The target is the addiction module toxin RelE from Lentisphaerota, possibly one domain of it: MKKKQYLEFPKLKEFLAGQSVEINAEYMRITDELEQEGKLEYPQGEKVEKDLFAIRIISAGNVRVFYVYAIQDRIYGIHGYVKKTQTIPQKELEYARKIVRELKRQGAL

The starting binder is a nanobody of 119 residues: EVQLVESGGGLVQAGGSLRLSCAASGFPTSGYWNYWYRQAPGKQRVVVASILQDKKTKYSNSVKGRFTISRDNAKNTVYLQMNSLKPEDTAVYYCARVSPFGSFYKYHWGQGTQVTVSS

Folding the sequences together gives this model.
């Protein structure tokens, strides 16, 4: 029985559709685990900041997917990017923060 | 309720062929992405083939040239034609689909079908 329901934003789906079969396979294994357990442990998951988490795709490539916990046992995958540096690029983080703010304003978190 | 059901698995000798089917019910007939995964004993589940909503296909290197993914939108069914089978293709094969769910997308999994390739 799944503890959470993982739902993917359209723009995230578009990003993943552009990634390799291997990256998508790793992503789908990790999101299945996230649904079953309700959480991820390092190294597959990490807390980026309050109300913002990331899936770490590290075997098949170097991809990060931001996600948030929401009401009604939902998890939203909101934004993905290719990791090229040790730090999260400011533009990717600000984009994710904008989505978090909008979800909070809508009462979804 | 949505459902994915795999069929067509079985025992086959090396060099043989099998055709797997993934019948979908409760899903839209278009606008979805389909994948075939396999899980060998003691190993993680890996993608072997994918087909996008525009019918673009992708394959893992281990099956490229031997396996073909296709779909029949009228029957809401996705196929995996497996030729030149090898013992290392032995696995449980899973169908997976990404489809619209409200204004989002959701992943769905089938129950799997066993493929055994004997030498």
């Amino acid at each position: 029985m799944k503890k959470k329901q993982y739902l993917e934003f359209p723009k995230l789906k578009e990003f993943l559709a552009g990634q390799s079969v291997e990256i998508n396979a790793e992503y789908m294994r990790i999101t299945d685990e996230l649904e079953q357990e309700g959480k991820l442990e390092y190294p597959q998951g990490e807390k980026v900041e309050k109300d913002l988490f990331a899936i770490r795709i590290i075997s098949a490539g170097n991809v990060r997917v931001f996600y948030v916990y929401a009401i009604q046992d939902r998890i939203y995958g909101i934004h993905g990017y290719v990791k090229k540096t040790q730090t999260i690029p400011q533009k990717e983080l600000e984009y994710a923060r904008k989505i978090v703010r909008e979800l909070k304003r809508q009462g979804a978190l | 309720e949505v459902q994915l059901v795999e069929s067509g698995g079985g025992l086959v000798q090396a060099g043989g062929s099998l055709r797997l089917s993934c019948a979908a019910s409760g899903f839209p007939t278009s606008g979805y992405w389909n994948y075939w995964y396999r899980q060998a004993p003691g190993k993680q589940r890996v993608v072997v083939a994918s087909i996008l909503q525009d019918k673009k296909t992708k394959y893992s290197n281990s099956v490229k040239g031997r396996f073909t993914i296709s779909r029949d939108n009228a029957k809401n069914t996705v196929y995996l034609q497996m030729n030149s089978l090898k013992p290392e293709d032995t696995a449980v094969y899973y169908c997976a689909r990404v489809s619209p769910f409200g204004s989002f997308y959701k992943y769905h999994w089938g129950q799997g079908t066993q493929v055994t390739v004997s030498s």

The site spans a target strand carrying L7 and E8 and a helical surface that includes K13, A17, V21, M28 and R29. The nanobody lays its third binding loop, CDR3, along the strand, while CDR1, CDR2 and several framework residues meet the helices. Numbering is sequential along each chain and follows no antibody scheme. All structures and binding outcomes here are predictions, with no measurements behind them.

Do the mutations Y32S and P100K make the complex less stable? No, it is predicted to become more stable, and both are carried forward. The binder trades an aromatic ring for a small hydroxyl group in CDR1, and a rigid proline for a flexible lysine in CDR3. Neither position makes lasting contact with the target before or after, so the contacts do not explain the gain.

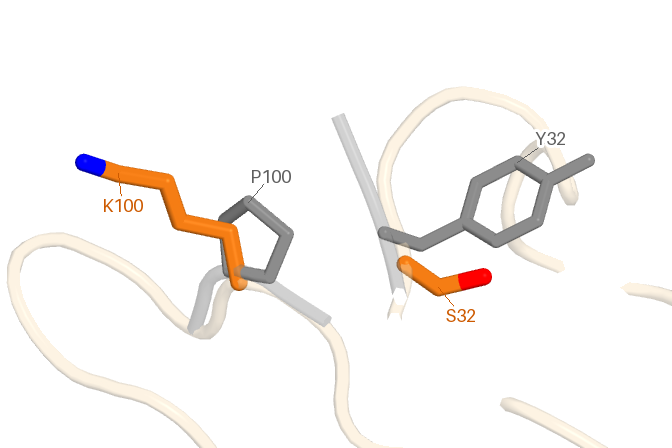
Y32S and P100K, with old side chains in gray and new ones in orange; target residues, blue in close-ups, are too distant to appear here. The close-ups each come from a single predicted structure, whose polar contacts are dashed; the text follows the consensus of the predictions, so the two can differ.

True or false: the Y107D variant binds about as well as the best design so far? False; it is predicted to bind far worse and is dropped. In CDR3, Y107 hydrogen-bonds to the target's E8 and rests against E8, Y27 and M28. With aspartate there, the binder has no reliable placement. A short acid probably cannot cover that surface, and its charge may repel E8.

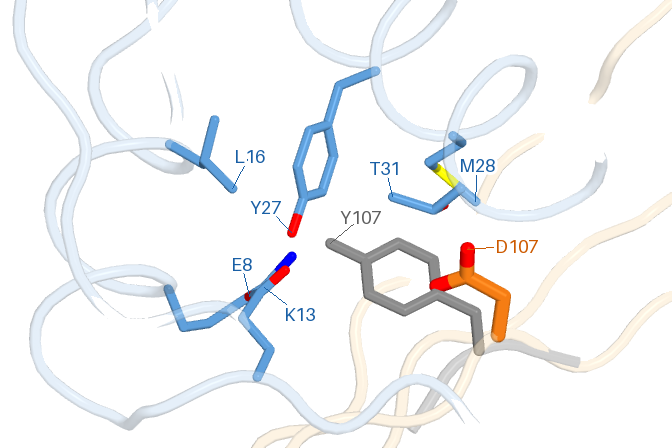
Y107D, overlaid on the earlier design's pose, with target E8, K13, Y27 and M28.

What impact do V98F and F101M have on binding strength? Predicted strength falls sharply, and neither is kept. Both sit in CDR3, where V98 lies against the target's K13 and F101 against its L7. The variant yields no trustworthy bound structure. Phenylalanine may crowd the space beside K13, or methionine may cover L7 less well than a ring, but the trial cannot separate the two.

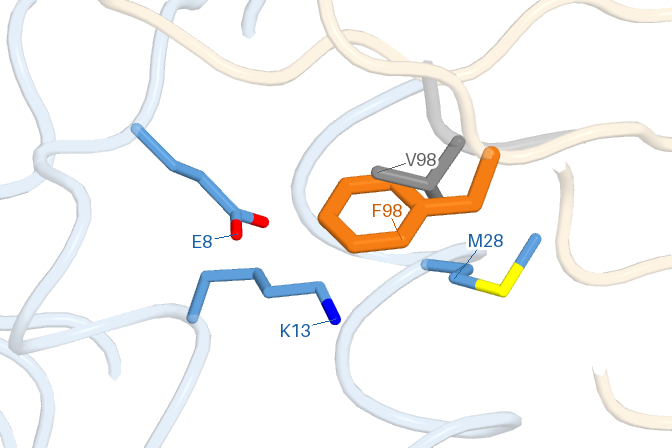
V98F beside target E8, K13 and M28.

Might a variant with V98A, Y105H and Y107F bind more poorly? Yes, much poorer binding is expected, so it is set aside. Binder V98 and Y105 both touch the target's K13, and Y105 also meets P10 and forms a backbone-to-backbone hydrogen bond with E8. The mutations shrink both side chains and remove the hydroxyl that Y107 offers to E8. The variant's position is uncertain, and no single change can be blamed.

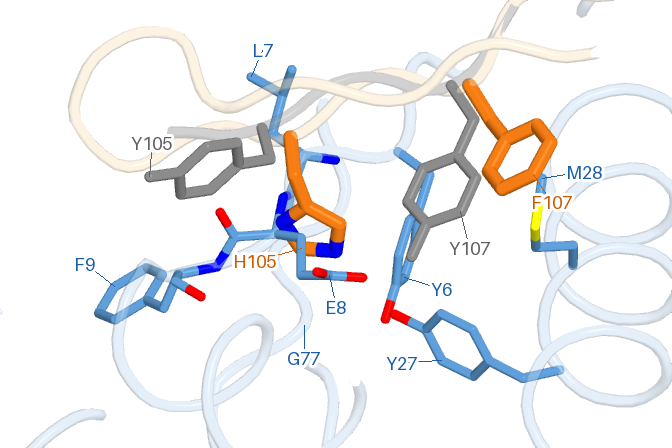
Y105H and Y107F, overlaid on the earlier design's pose, with target L7, E8, F9, Y27 and M28.

How would W33Y, K55D and F104L change the binder's engagement with the target? They strengthen predicted engagement, and all three are kept. In CDR1, Y33 retains the tryptophan's contact with target K13 and adds A17. In CDR3, L104 covers the same target residues as phenylalanine did (L7, E8, F9 and Y76), so a ring seems unnecessary there. Position 55 in CDR2 stays off the interface.

Elsewhere, binder L52 gains contact with target A17, K58 gains a hydrogen bond to the backbone of target G18, and K106 loses contact with target Q5. A closer fit around A17 may explain the gain, though the credit belongs to the set.

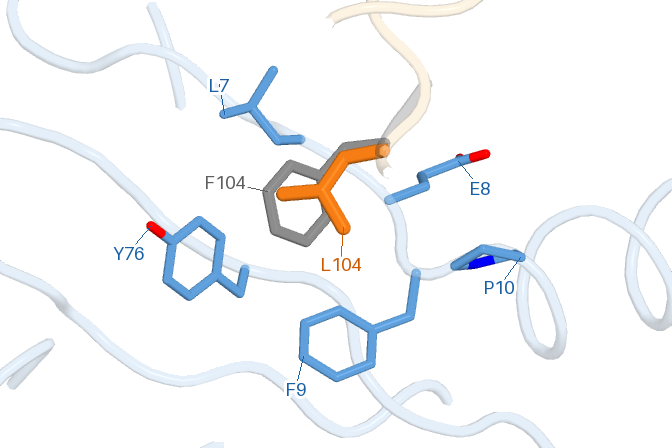
F104L among target L7, E8, F9, P10 and Y76.

Does K56R make a better binder, a worse one or an equivalent one? A better one, by prediction, and it becomes the best design so far. Arginine keeps the positive charge at this CDR2 position and spreads it over a broader group. Neither side chain settles against the target, so the improvement has no visible explanation at the interface.

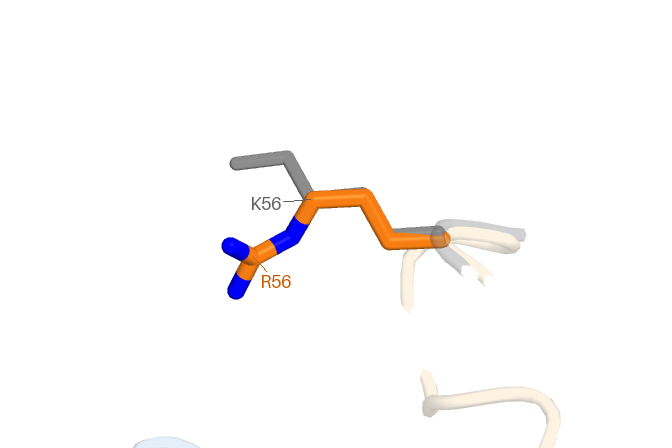
K56R, with no target residue near enough to draw.

Is it true that G31E with S103G leaves binding about the same? No, the variant is predicted to bind worse and is not kept. Position 31 in CDR1 has no stable target contact as either residue, and position 103 in CDR3 only grazes the target's P10 in both forms. Removing one glycine and adding another could alter loop flexibility, but the contacts reveal no cause.

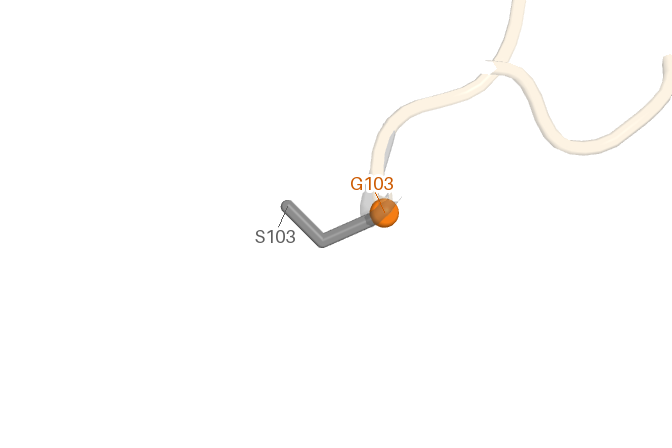
S103G, with no target residue within drawing range.

What does Y105V do to binding strength? Computed strength drops steeply, so tyrosine stays. Valine could in principle keep the backbone hydrogen bond to the target's E8, yet no convincing complex emerges. This suggests that the side chain matters too: a short, branched group probably cannot replace a ring lying across target P10 and K13.

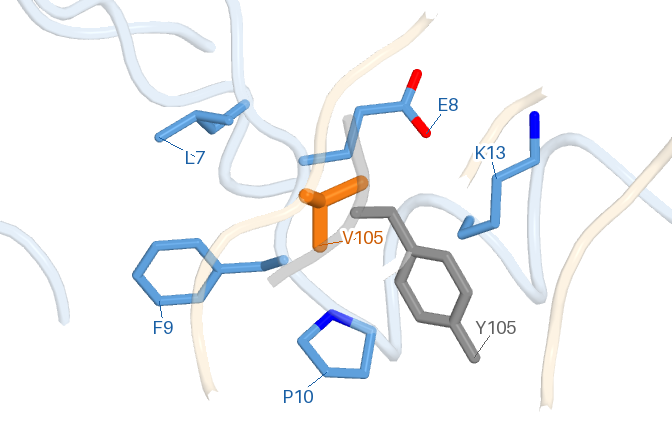
Y105V, overlaid on the earlier design's pose, with target E8, P10 and K13.

Should we expect poorer binding from N34S, S103G and K106R? Yes, predicted binding is weaker, and the set is discarded. In CDR3, R106 keeps the lysine's contact with target L7 and also reaches Q5. Binder position 34 in CDR1 remains without a steady partner, and 103 still brushes target P10. These contacts do not account for the loss, and they show that an added contact need not mean a better design.

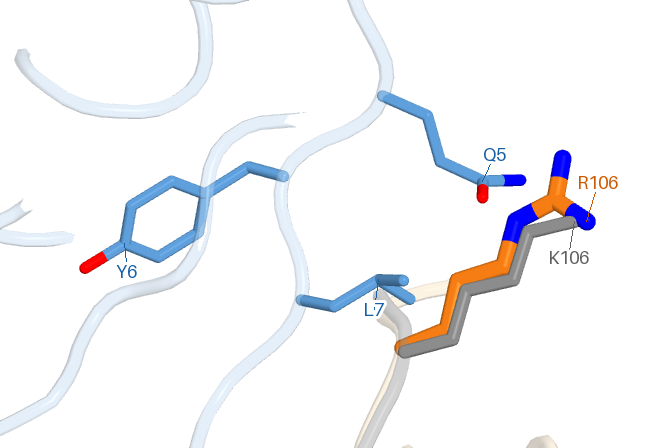
K106R alongside target Q5, Y6 and L7.

How would Y105I affect engagement? It greatly weakens modelled engagement and is rejected. Isoleucine offers more hydrophobic surface than valine, but again the binder cannot be placed with confidence. Greasiness alone seems a poor substitute for the reach and flat shape of tyrosine against the target's P10 and K13.

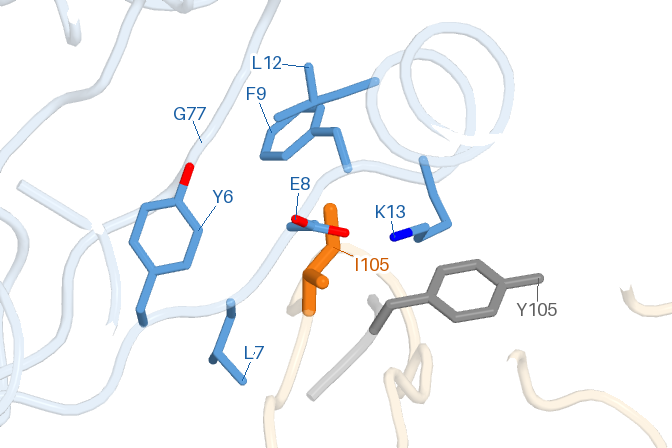
Y105I, overlaid on the earlier design's pose, with target L7, E8, F9 and K13.

Is the K106N variant better, worse or equivalent? It is predicted to be a worse binder, so lysine remains. Both residues lean on the target's L7, which leaves the difference unexplained by contacts alone. One possibility is that lysine's long hydrocarbon stem, a feature arginine shares, suits leucine better than a short polar amide does.

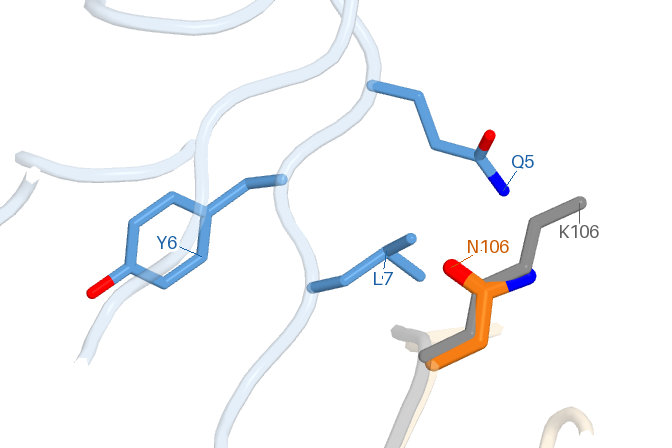
K106N alongside target Q5, Y6 and L7.

Do Y59D, L104V and Y105R destabilize the association? Yes, it is predicted to be far less stable, and none is retained. Y59 in CDR2 only skims target V21, whereas L104 and Y105 sit closely against the target from L7 to P10. Valine shortens the first of that pair, and arginine at the second could bring positive charge near target K13. With three changes and no dependable structure, these remain guesses.

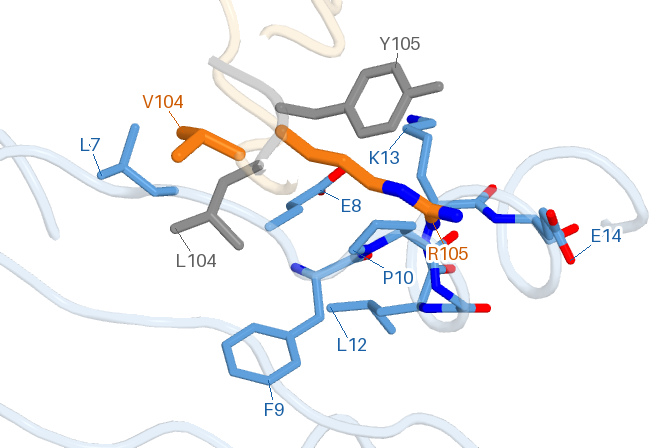
Y105R and L104V, overlaid on the earlier design's pose, with target L7, E8, F9, P10 and K13.

True or false: S50Y binds about as well as the best design so far? False; its computed binding is worse, and serine stays. In CDR2, S50 hardly reaches target V21. Tyrosine presses against V21 and N24 and hydrogen-bonds to N24 and the backbone of Q19. The richer contacts do not explain the result, though fitting a large ring and stripping water from polar groups may cost more than the new bonds return.

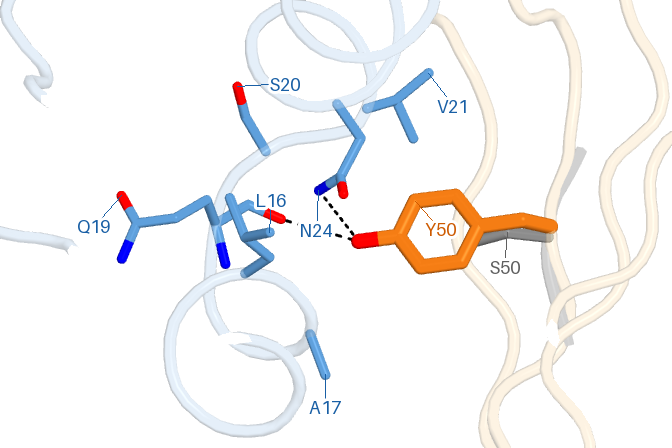
S50Y near target A17, Q19, V21 and N24.

What is the effect of D55G, Y105W and Y107F on binding strength? A large predicted decrease, so the set is dropped. Binder D55 has no steady contact to lose, but Y107 now hydrogen-bonds to both E8 and K13 on the target, and phenylalanine lacks the hydroxyl for that. Tryptophan at 105 may also be too bulky beside target P10. The bound arrangement is unresolved, and neither explanation is isolated.

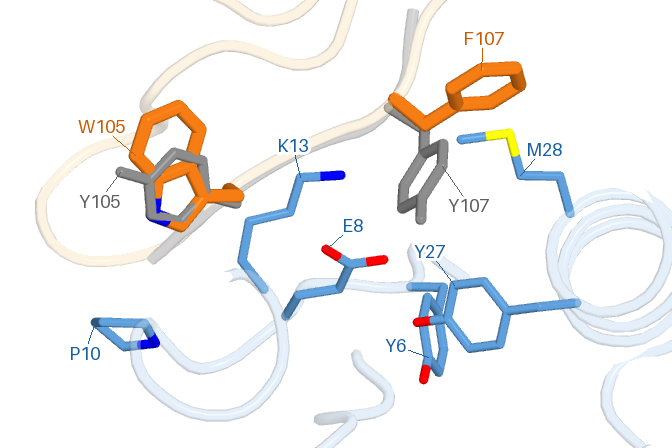
Y105W and Y107F with target E8, P10, K13, Y27 and M28.

Might S103G with K106R bind more poorly? No, binding is expected to be similar, and the best design so far stands. G103 grazes target P10 as serine did, and R106 keeps the contact with target L7, although binder F101 loses its own. This pair fared worse when N34S came with it, which points to N34S as the liability in that combination.

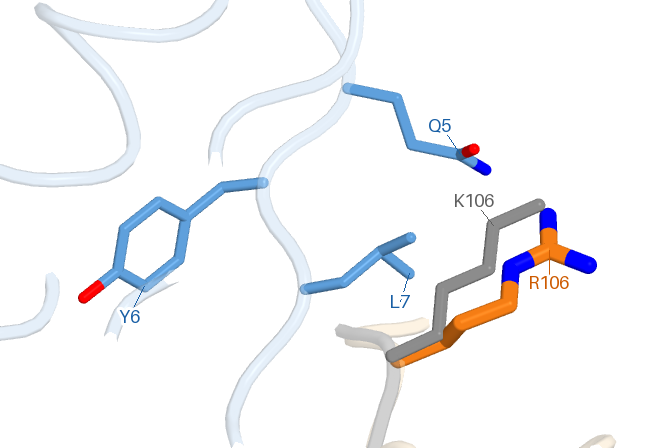
K106R next to target Q5, Y6 and L7.

How would L104E change engagement with the target? It weakens predicted engagement severely and is not adopted. L104 nestles among target L7, E8, F9 and Y76, while the glutamate variant finds no clear binding position. This largely nonpolar patch accepts phenylalanine or leucine, so burying a charge there, next to the like charge of E8, is the likely problem.

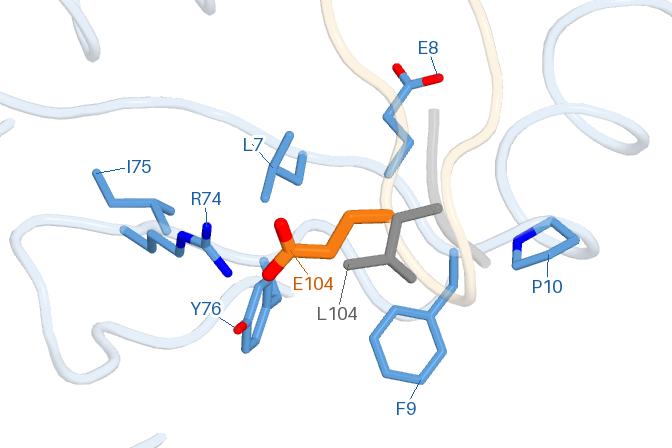
L104E, overlaid on the earlier design's pose, with target L7, E8, F9, R74 and Y76.

Do S50Y, K58T and K106L give a better, worse or equivalent binder? A far worse one is predicted, and the mutations are left behind. In CDR2, K58 hydrogen-bonds to the backbone of target A17 and Q19, which threonine is probably too short to reach. K106L removes a charge beside target L7. S50Y alone did less harm, so the other two together appear to deepen the loss, but there is no reliable structure to show how.

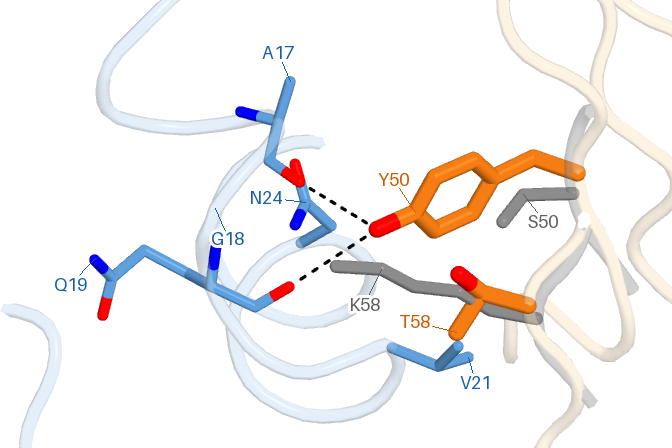
K58T and S50Y with target A17, G18, Q19, V21 and N24.

Do V98A and S103G make the association less stable? No, predicted stability is about the same, and the pair is not carried forward. In the best design so far, V98 only brushes target E8 and K13. Alanine sits against K13, and position 103 keeps its faint contact with target P10. This tolerance casts suspicion on their earlier companions: Y105H and Y107F in one trial, G31E in another.

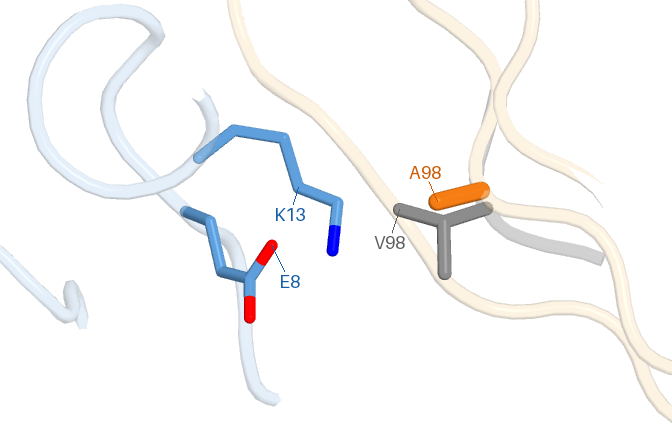
V98A beside target E8 and K13.

The best design overall carries Y32S, W33Y, K55D, K56R, P100K and F104L: EVQLVESGGGLVQAGGSLRLSCAASGFPTSGSYNYWYRQAPGKQRVVVASILQDDRTKYSNSVKGRFTISRDNAKNTVYLQMNSLKPEDTAVYYCARVSKFGSLYKYHWGQGTQVTVSS

It is predicted to bind far better than the starting nanobody, with moderate confidence in the modelled interface.

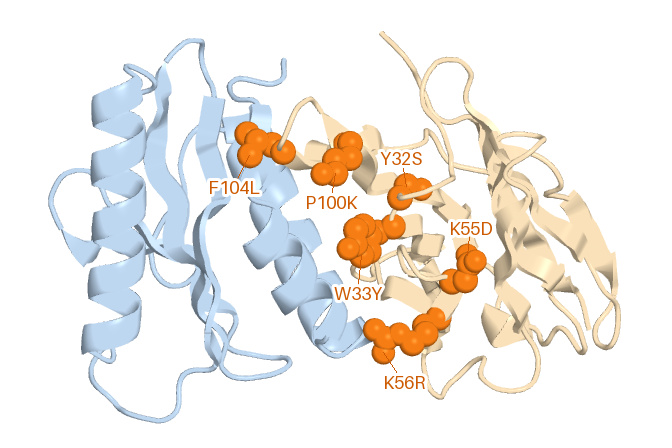
The whole final complex, with the target in pale blue, the binder in pale orange and side chains that differ from the start as orange spheres.

The predictions favor a binder whose CDR3 fits closely around the target's E8. Binder position 104 wants a sizeable hydrophobic group, such as leucine, against target L7, F9 and Y76. Position 105 favors tyrosine, with its backbone bonded to E8 and its side chain on P10 and K13. Position 107 also favors tyrosine, which bonds to E8 and K13 while covering Y27 and M28, although the value of its hydroxyl is never tested alone. Between them, a long lysine or arginine at 106 suits target L7.

On the helical side, the favored design sets Y33 and Y35 against target K13, L52 against A17, and the long K58 within reach of the backbone at A17 and Q19. Its framework adds V47 on target V21 and A25, W109 on M28, and a salt bridge from R45 to D32, none of which the trials probe. Small residues appear sufficient at binder positions 50 and 98.

The predictions argue against acids at 104 or 107, valine or isoleucine at 105, asparagine at 106 and tyrosine at 50. They favor preserving the tyrosines at 105 and 107 while making conservative swaps nearby and exploring loop positions outside the direct interface.